# Nanobody mutations against a CheY-like receiver domain

The target is the CheY chemotaxis protein, or a CheY-like receiver domain, from Cyclonatronum.

Target sequence: MRFEVLVIDDDQITLMLHKTLVSRAGLHNDAKKFLNGKLALDHIIENDADDIAYLALLDINMPVMDGWGFMDGYLAANLKSKLYVVMITSSVDNPDRERAESYPMVIDYFTKPVVKEQVAKLSEHEAIKPLLSA

Starting nanobody, numbered sequentially along the chain: QVQLVESGGGLVQAGGSLRLSCAASGFTYPIHYAAWYRQAPGKEREWVAAITVDNGKTKYADSVKGRFTISRDNAKNTVYLQMNSLKPEDTAVYYCYVVSKTGYWGQGTQVTVSA

Structure prediction before any mutation:
């Protein structure tokens, strides 16, 4: 099973910070950066296969296609790949958390600022841990 | 206000055809992806077909492949599902689903295929 980490946020500085956190936490050495949900989803669709899994660190609010649109588009495309999502937000708003929990691919929900310890804990998640030991 | 209005459903004999339409209005961003789902009584909603607007690429559930065609008209901001060679098993409420900035569901249109 091939494994890619996607960092998705409309702020270039945040993308670099999250990519660096992913590397420093030992989760992945080459996370891919995307400025909105559309670019990330195009990548997944273009490379769709039954032997790849993605972990997306996904910001909610973005222009063009937001985090909700990214997940909705993934489901609508009925793809072969596996997708796991950590939602990232600057808000602790319960409606956003409740909405996120309705998506089958969502495995966690982080509030900004994201810290290394949160990202490192993903290595122990039941869905992610097998992908790291391949 | 964003609206999705499905139409074109109805009663048809097996072997017949119907064309469903999903008219979209009030969107700030273009529609990037569209899909049709259906739900038969007592069953879960199931994916039927999808179209990627940018490149026109389509995908179909095995049960409808070769009989159904998804398409869109840019000028009318409308997504279509042409359903040919209909079977009683195709009886369901059909839902349009579009992804623009985020995803949106239509209210559904009934399709009934009699033997």
């Amino acid at each position: 099973m091939r494994f890619e980490v996607l960092v998705i946020d409309d702020d270039q500085i945040t993308l670099m910070l999250h990519k660096t956190l992913v590397s420093r936490a030992g989760l992945h050495n080459d996370a891919k950066k995307f400025l909105n949900g559309k670019l990330a989803l195009d990548h997944i669709i273009e490379n769709d296969a039954d032997d790849i899994a993605y972990l997306a660190l996904l910001d909610i609010n973005m222009p063009v296609m937001d985090g909700w649109g990214f997940m909705d588009g993934y489901l609508a495309a009925n793809l072969k790949s596996k997708l796991y999502v950590v939602m990232i937000t600057s808000s602790v708003d319960n409606p956003d958390r409740e909405r996120a929990e309705s998506y089958p691919m969502v495995i966690d929900y982080f509030t900004k600022p994201v810290v290394k310890e949160q990202v490192a804990k993903l290595s122990e998640h039941e869905a992610i841990k097998p992908l790291l030991s391949a | 206000q964003v609206q999705l209005v499905e139409s074109g459903g109805g009663l048809v004999q097996a072997g017949g055809s119907l064309r469903l339409s999903c008219a979209a209005s009030g969107f700030t961003y273009p529609i990037h992806y569209a899909a049709w789902y259906r739900q038969a009584p007592g069953k879960e909603r199931e994916w039927v077909a999808a179209i990627t607007v940018d490149n026109g690429k389509t995908k179909y559930a095995d049960s409808v492949k070769g009989r159904f065609t998804i398409s869109r008209d840019n000028a009318k901001n409308t997504v279509y599902l042409q359903m040919n060679s209909l079977k009683p098993e195709d009886t369901a409420v059909y839902y349009c689903y579009v992804v623009s900035k985020t995803g949106y569901w239509g209210q559904g249109t009934q399709v009934t295929v009699s033997a």

All structures and changes in binding described here were predicted by computation, and none was checked by experiment.

## CDR3 beside target residues V64 to D66

The first mutant, S100->A in the nanobody's CDR3, was predicted to bind worse than the starting design. The serine had only grazed target V64 and M65, and the alanine version could not be placed reliably on the target. Such faint contacts did not explain the loss, and S100 stayed.

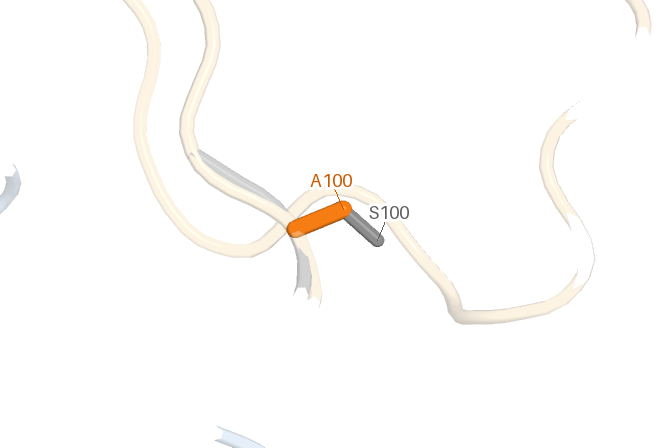
The S100->A site, with no target residue near enough to draw; close-ups show the old side chain in gray, the new one in orange and target residues in blue. These views use one predicted model apiece and draw its polar contacts as dashes; only those that persist from model to model count as bonds in the text.

Next door, K101->G was expected to reduce affinity sharply. K101 had rested against target D66, and their backbones shared a hydrogen bond. With glycine, no dependable binding pose emerged, perhaps because the loop lost packing and became more flexible. The starting design remained the current lead.

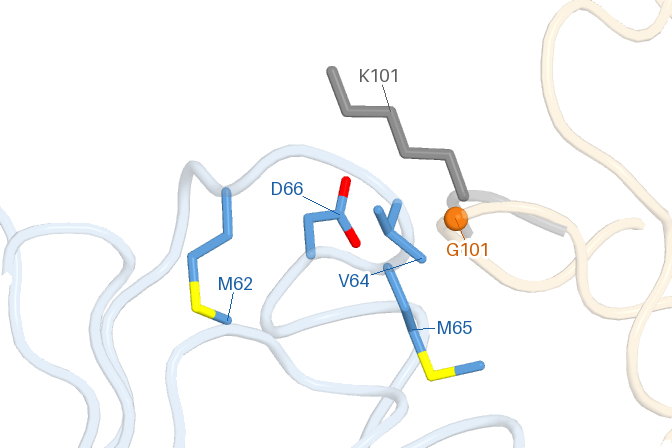
K101->G laid onto the earlier pose, with target M62, V64, M65 and D66.

## CDR1 and CDR3 against the target helices

With Y33->I in CDR1, the modelled interaction became much stronger. The tyrosine had contacted target L41, I45 and M65 and hydrogen-bonded to D42, whereas isoleucine settled against target L41 and G73. Binder H32 and K59 also lost hydrogen bonds to the target backbone, at V64 and A77 respectively. A compact hydrophobic side chain may have fitted between the helices well enough to outweigh those losses. This mutant became the current lead.

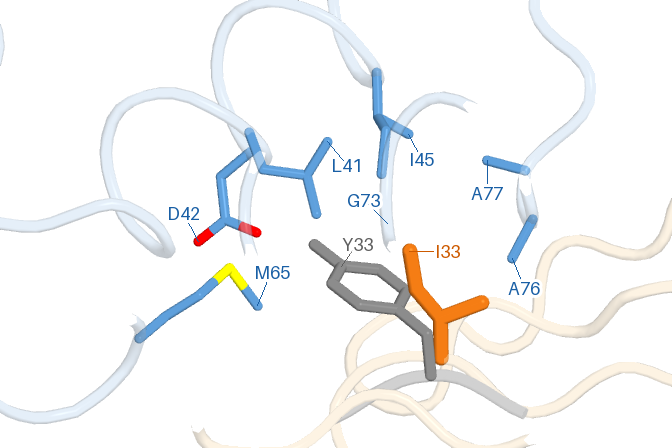
Y33->I among target L41, D42, I45, M65, G73, A76 and A77.

Y97->D, at the base of CDR3, was predicted to be very harmful. The tyrosine had lain against target D72 and A76 and formed a hydrogen bond with D72. The mutant had no reliable pose and was dropped. Aspartate probably both removed useful packing and brought a negative charge too close to that target carboxylate.

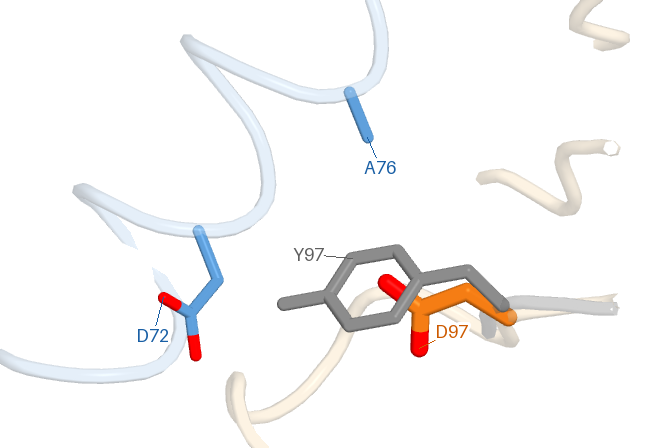
Y97->D laid onto the earlier pose, with target D72 and A76.

S100->A, tried again with I33 in place, was predicted to be harmless but no improvement. Both side chains merely brushed target V64 and M65, while binder I33 gained contact with target A76. The mutation was not kept, but it showed that the same substitution can fare differently in different backgrounds.

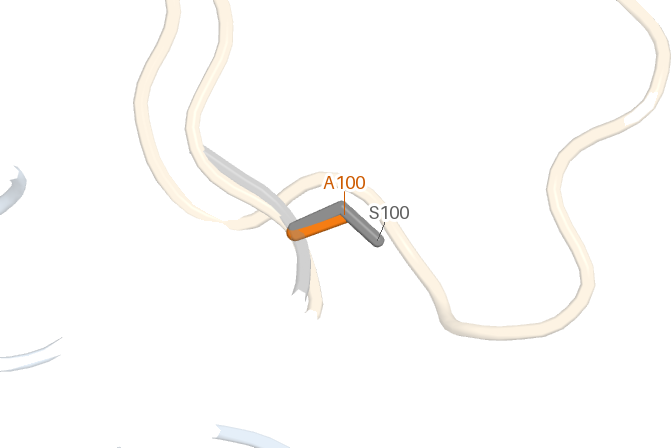
S100->A, with no target residue within drawing range.

The A35->Y mutant, altered at the end of CDR1, greatly underperformed the current lead in silico. Alanine had just reached target A76, and tyrosine left the complex without a trustworthy arrangement. Light contact need not mean spare room, and the ring was probably too large here. A35 was retained.

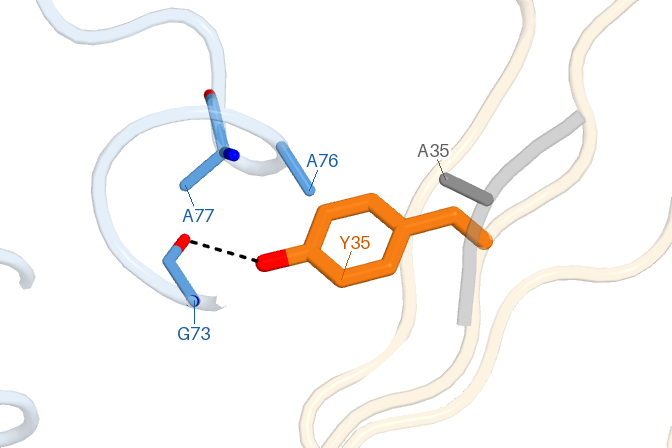
A35->Y facing target G73, A76 and A77.

Back in CDR3, the V99->Y mutant was predicted to bind far worse and was discarded. Valine had nestled against target G69, D72 and G73, where the glycines leave a shallow patch on the helix. No convincing pose was found for tyrosine, suggesting that its bulk prevented this close approach.

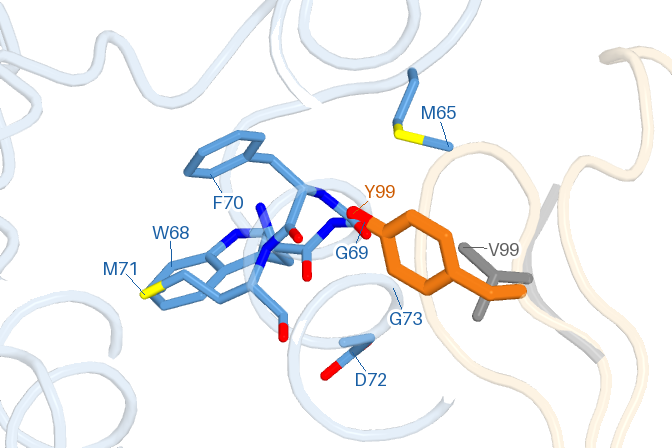
V99->Y laid onto the earlier pose, with target M65 and W68 through G73.

## Around the target loop from M62 to D66

K101->R in CDR3 was expected to reduce affinity. Arginine kept the packing and backbone hydrogen bond with target D66, and added a salt bridge to it, contact with V64 and a hydrogen bond to the M62 backbone. Elsewhere, binder I33 lost its contact with target L41. The local gains made this result hard to explain from contacts, and lysine stayed.

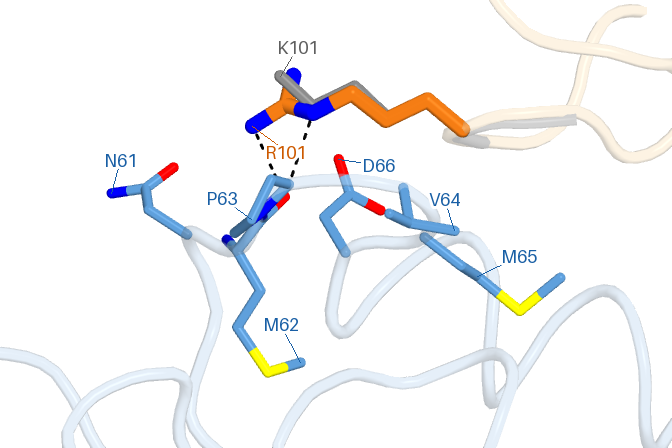
K101->R alongside target residues N61 through D66.

The modelled interaction weakened with Y29->N in CDR1. In the current lead, the tyrosine covered target P63 and V64, but asparagine only skimmed V64, and binder I33 again came away from target L41. A short polar side chain seemed a poor match for this nonpolar patch, and it was not adopted.

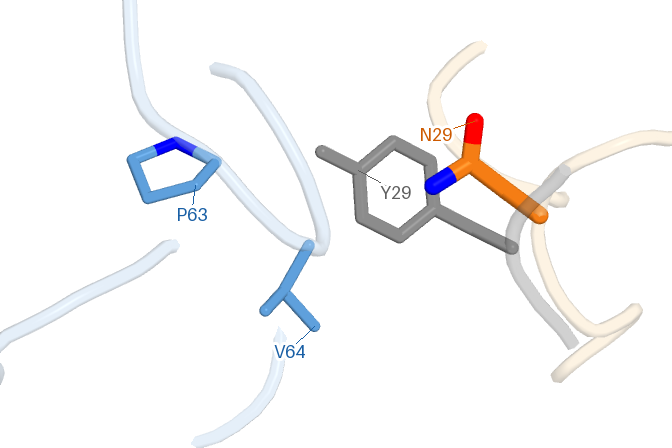
Y29->N next to target P63 and V64.

H32->Q, also in CDR1, was predicted to be strongly harmful. Like histidine, glutamine lay against target K38 and M65, and it even added a hydrogen bond to K38. However, binder Y29 and I33 lost their packing with target P63 and L41. The histidine ring may have helped position its CDR1 neighbours, and it was kept.

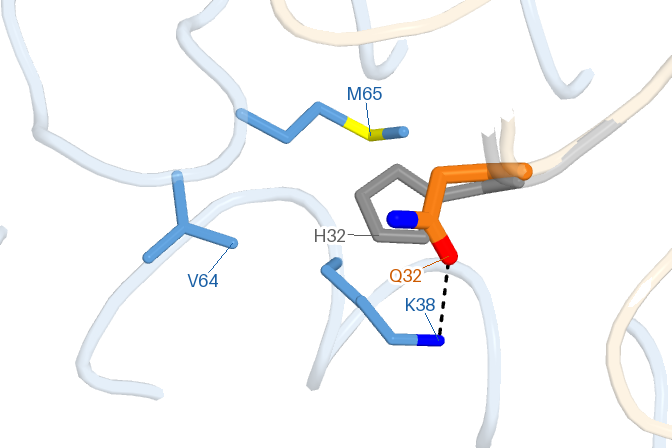
H32->Q with target K38, V64 and M65.

## Charged residues and the rim of the interface

In CDR2, K59->D was expected to reduce affinity greatly. Lysine had formed a salt bridge with target D48 and a hydrogen bond to the N78 backbone. Aspartate managed only a hydrogen bond to N78, and the CDR1 contacts with target P63 and L41 disappeared. Reversing the charge near target D48 was the likely problem, and the mutant was set aside.

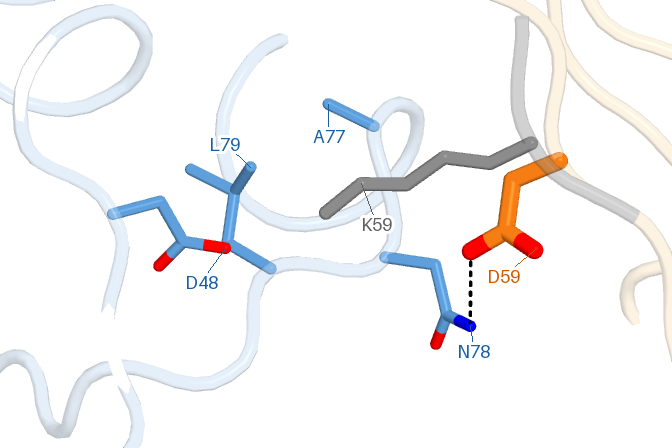
K59->D near target D48, A77, N78 and L79.

K101->G, now made in the I33 background, underperformed the current lead in silico. The backbone hydrogen bond to target D66 survived, but packing against that residue did not, and binder Y29 lost contact with target P63. Since arginine had also fared worse, lysine appeared to offer a fit that positive charge alone could not supply.

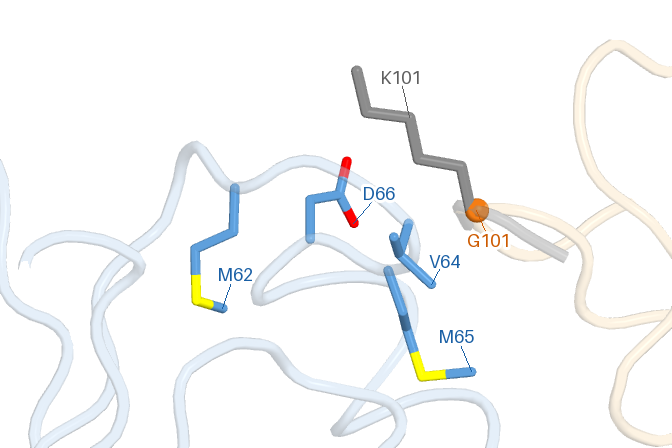
K101->G beside target M62, V64, M65 and D66.

D54->Q in CDR2 left predicted binding about the same. Aspartate had made a salt bridge with target K38 while sitting near the negatively charged D42. Glutamine made only glancing contact with either, and binder K101 picked up target V64. Losing an attraction and a repulsion together may have cancelled out. D54 stayed.

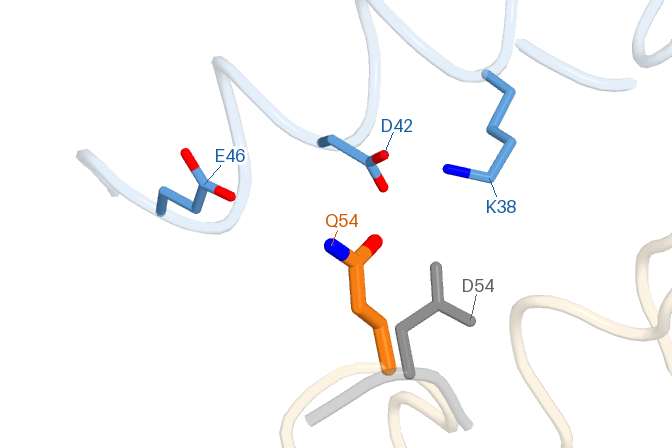
D54->Q with target K38, D42 and E46.

The CDR1 mutant Y29->R was predicted to bind worse and was not carried forward. Arginine hardly engaged target P63 and V64, where tyrosine had packed, and binder I33 lost target L41. Neither a short nor a long polar residue had replaced the tyrosine well, which pointed to the value of its flat ring.

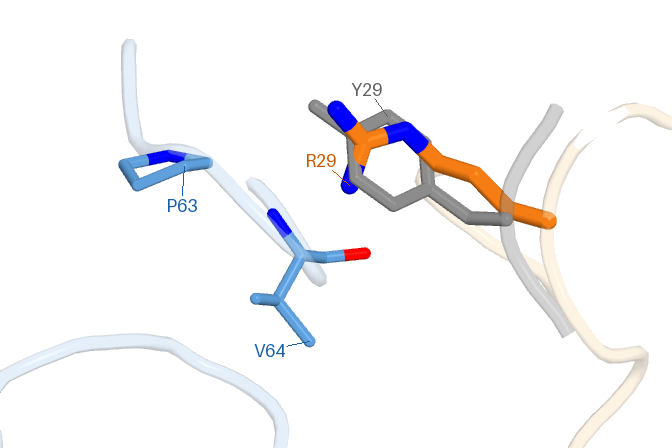
Y29->R next to target P63 and V64.

## CDR2 near target I45

T52->I was predicted to be helpful. Both residues touched target I45 only lightly, so the contact changes lay elsewhere. Binder W47 gained packing with target A76, and binder K101 with target V64, while binder K59 moved its hydrogen bond from the target's N78 backbone to that of A77. CDR1 lost its contacts with target P63 and L41, so those losses alone were unlikely to explain the earlier setbacks. The more hydrophobic residue may have shifted how the nanobody sat. I52 joined I33 in the current lead.

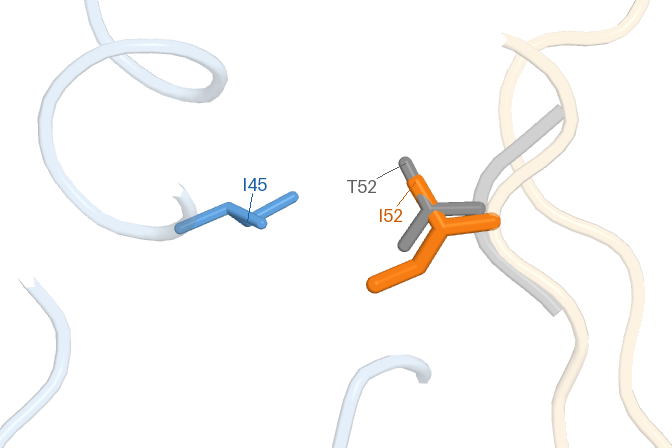
T52->I opposite target I45.

Further along CDR2, K57->N was expected to leave affinity essentially unchanged. Neither residue had a persistent contact with the target, which fitted the neutral result. Binder K101 traded packing with target V64 for D66, and the mutation was not kept.

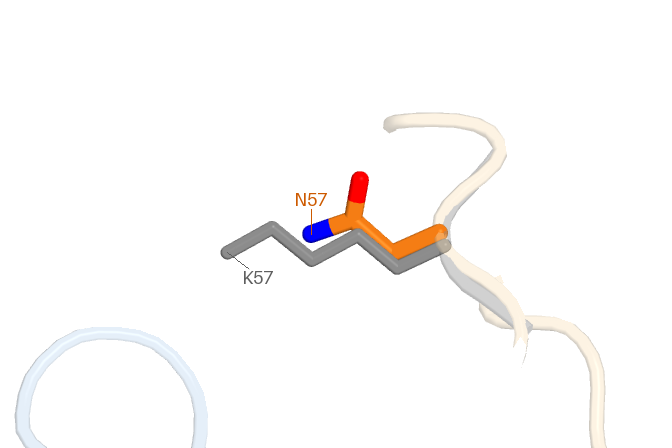
K57->N, with no target residue close enough to show.

## The end of CDR3 near target W68 and D72

G103->L made the modelled interaction much weaker. The glycine backbone had hydrogen-bonded to target D72. Leucine pressed against D72 without that bond, and binder Y97 lost its hydrogen bond to target D72 and its packing with D72 and A76. Adding a side chain probably displaced this part of CDR3, and glycine was retained.

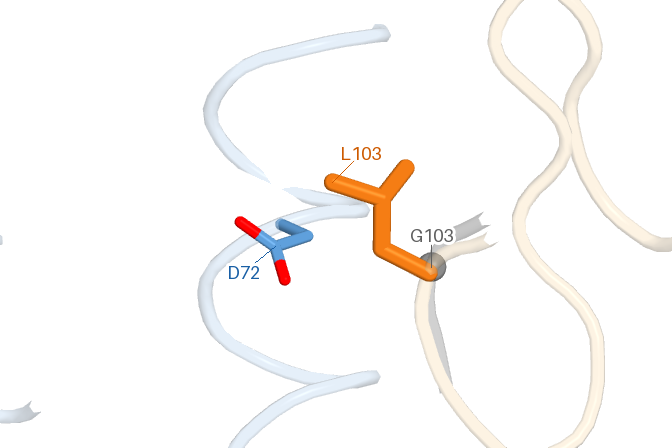
G103->L beside target D72.

The T102->R mutant outperformed the current lead in silico by a wide margin. Threonine had made only marginal contact with target D66, W68, G69, D72 and R99. Arginine lay against target D66 and W68 and formed a salt bridge with D66, while binder K101 regained its packing there. Its length and charge plausibly suited this pairing of an aromatic and an acidic residue. The gain came despite the nearby positive charge of target R99, and despite binder W47 losing its packing with target A76 and binder Y97 losing its hold on target D72. R102 was kept.

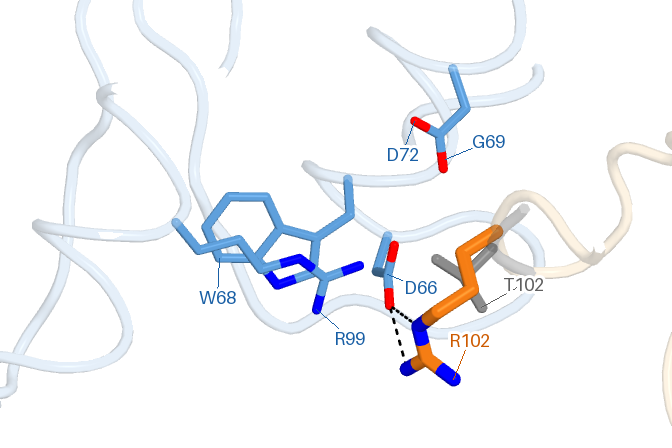
T102->R among target D66, W68, G69, D72 and R99.

## The interface as a whole

The best design combined Y33->I, T52->I and T102->R. It was predicted to bind far better than the starting nanobody, with a confidently modelled interface in which binder I52 now packed against target I45.

Final sequence: QVQLVESGGGLVQAGGSLRLSCAASGFTYPIHIAAWYRQAPGKEREWVAAIIVDNGKTKYADSVKGRFTISRDNAKNTVYLQMNSLKPEDTAVYYCYVVSKRGYWGQGTQVTVSA

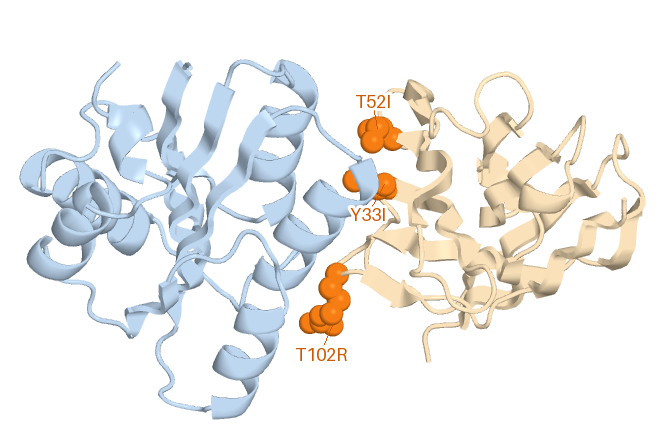
The final complex, with the target in pale blue, the binder in pale orange and the side chains that differ from the start as orange spheres.

Against the target helices, the predictions favored compact hydrophobic binder residues: I33 by target G73, V99 over target G69, D72 and G73, and I52 by target I45. They favored rings at binder Y29 over target P63 and V64, H32 against target K38 and M65, and Y97 against target A76. Framework W47 also contacted target A76 and N78, but was never varied.

Positive side chains were favored where they reached target acids, with binder K59 pairing with D48 and R102 with D66. The backbones of binder K101 and G103 held CDR3 to target D66 and D72, and lysine was preferred at 101 over both arginine and glycine.

On the binder, the predictions argued against tyrosine at 33, 35 or 99, leucine at 103, aspartate at 59 or 97, and flexible polar replacements for the rings at 29 and 32. An extra hydrogen bond or salt bridge did not guarantee better predicted binding, and seemed to help only when the side chain also fitted its surroundings.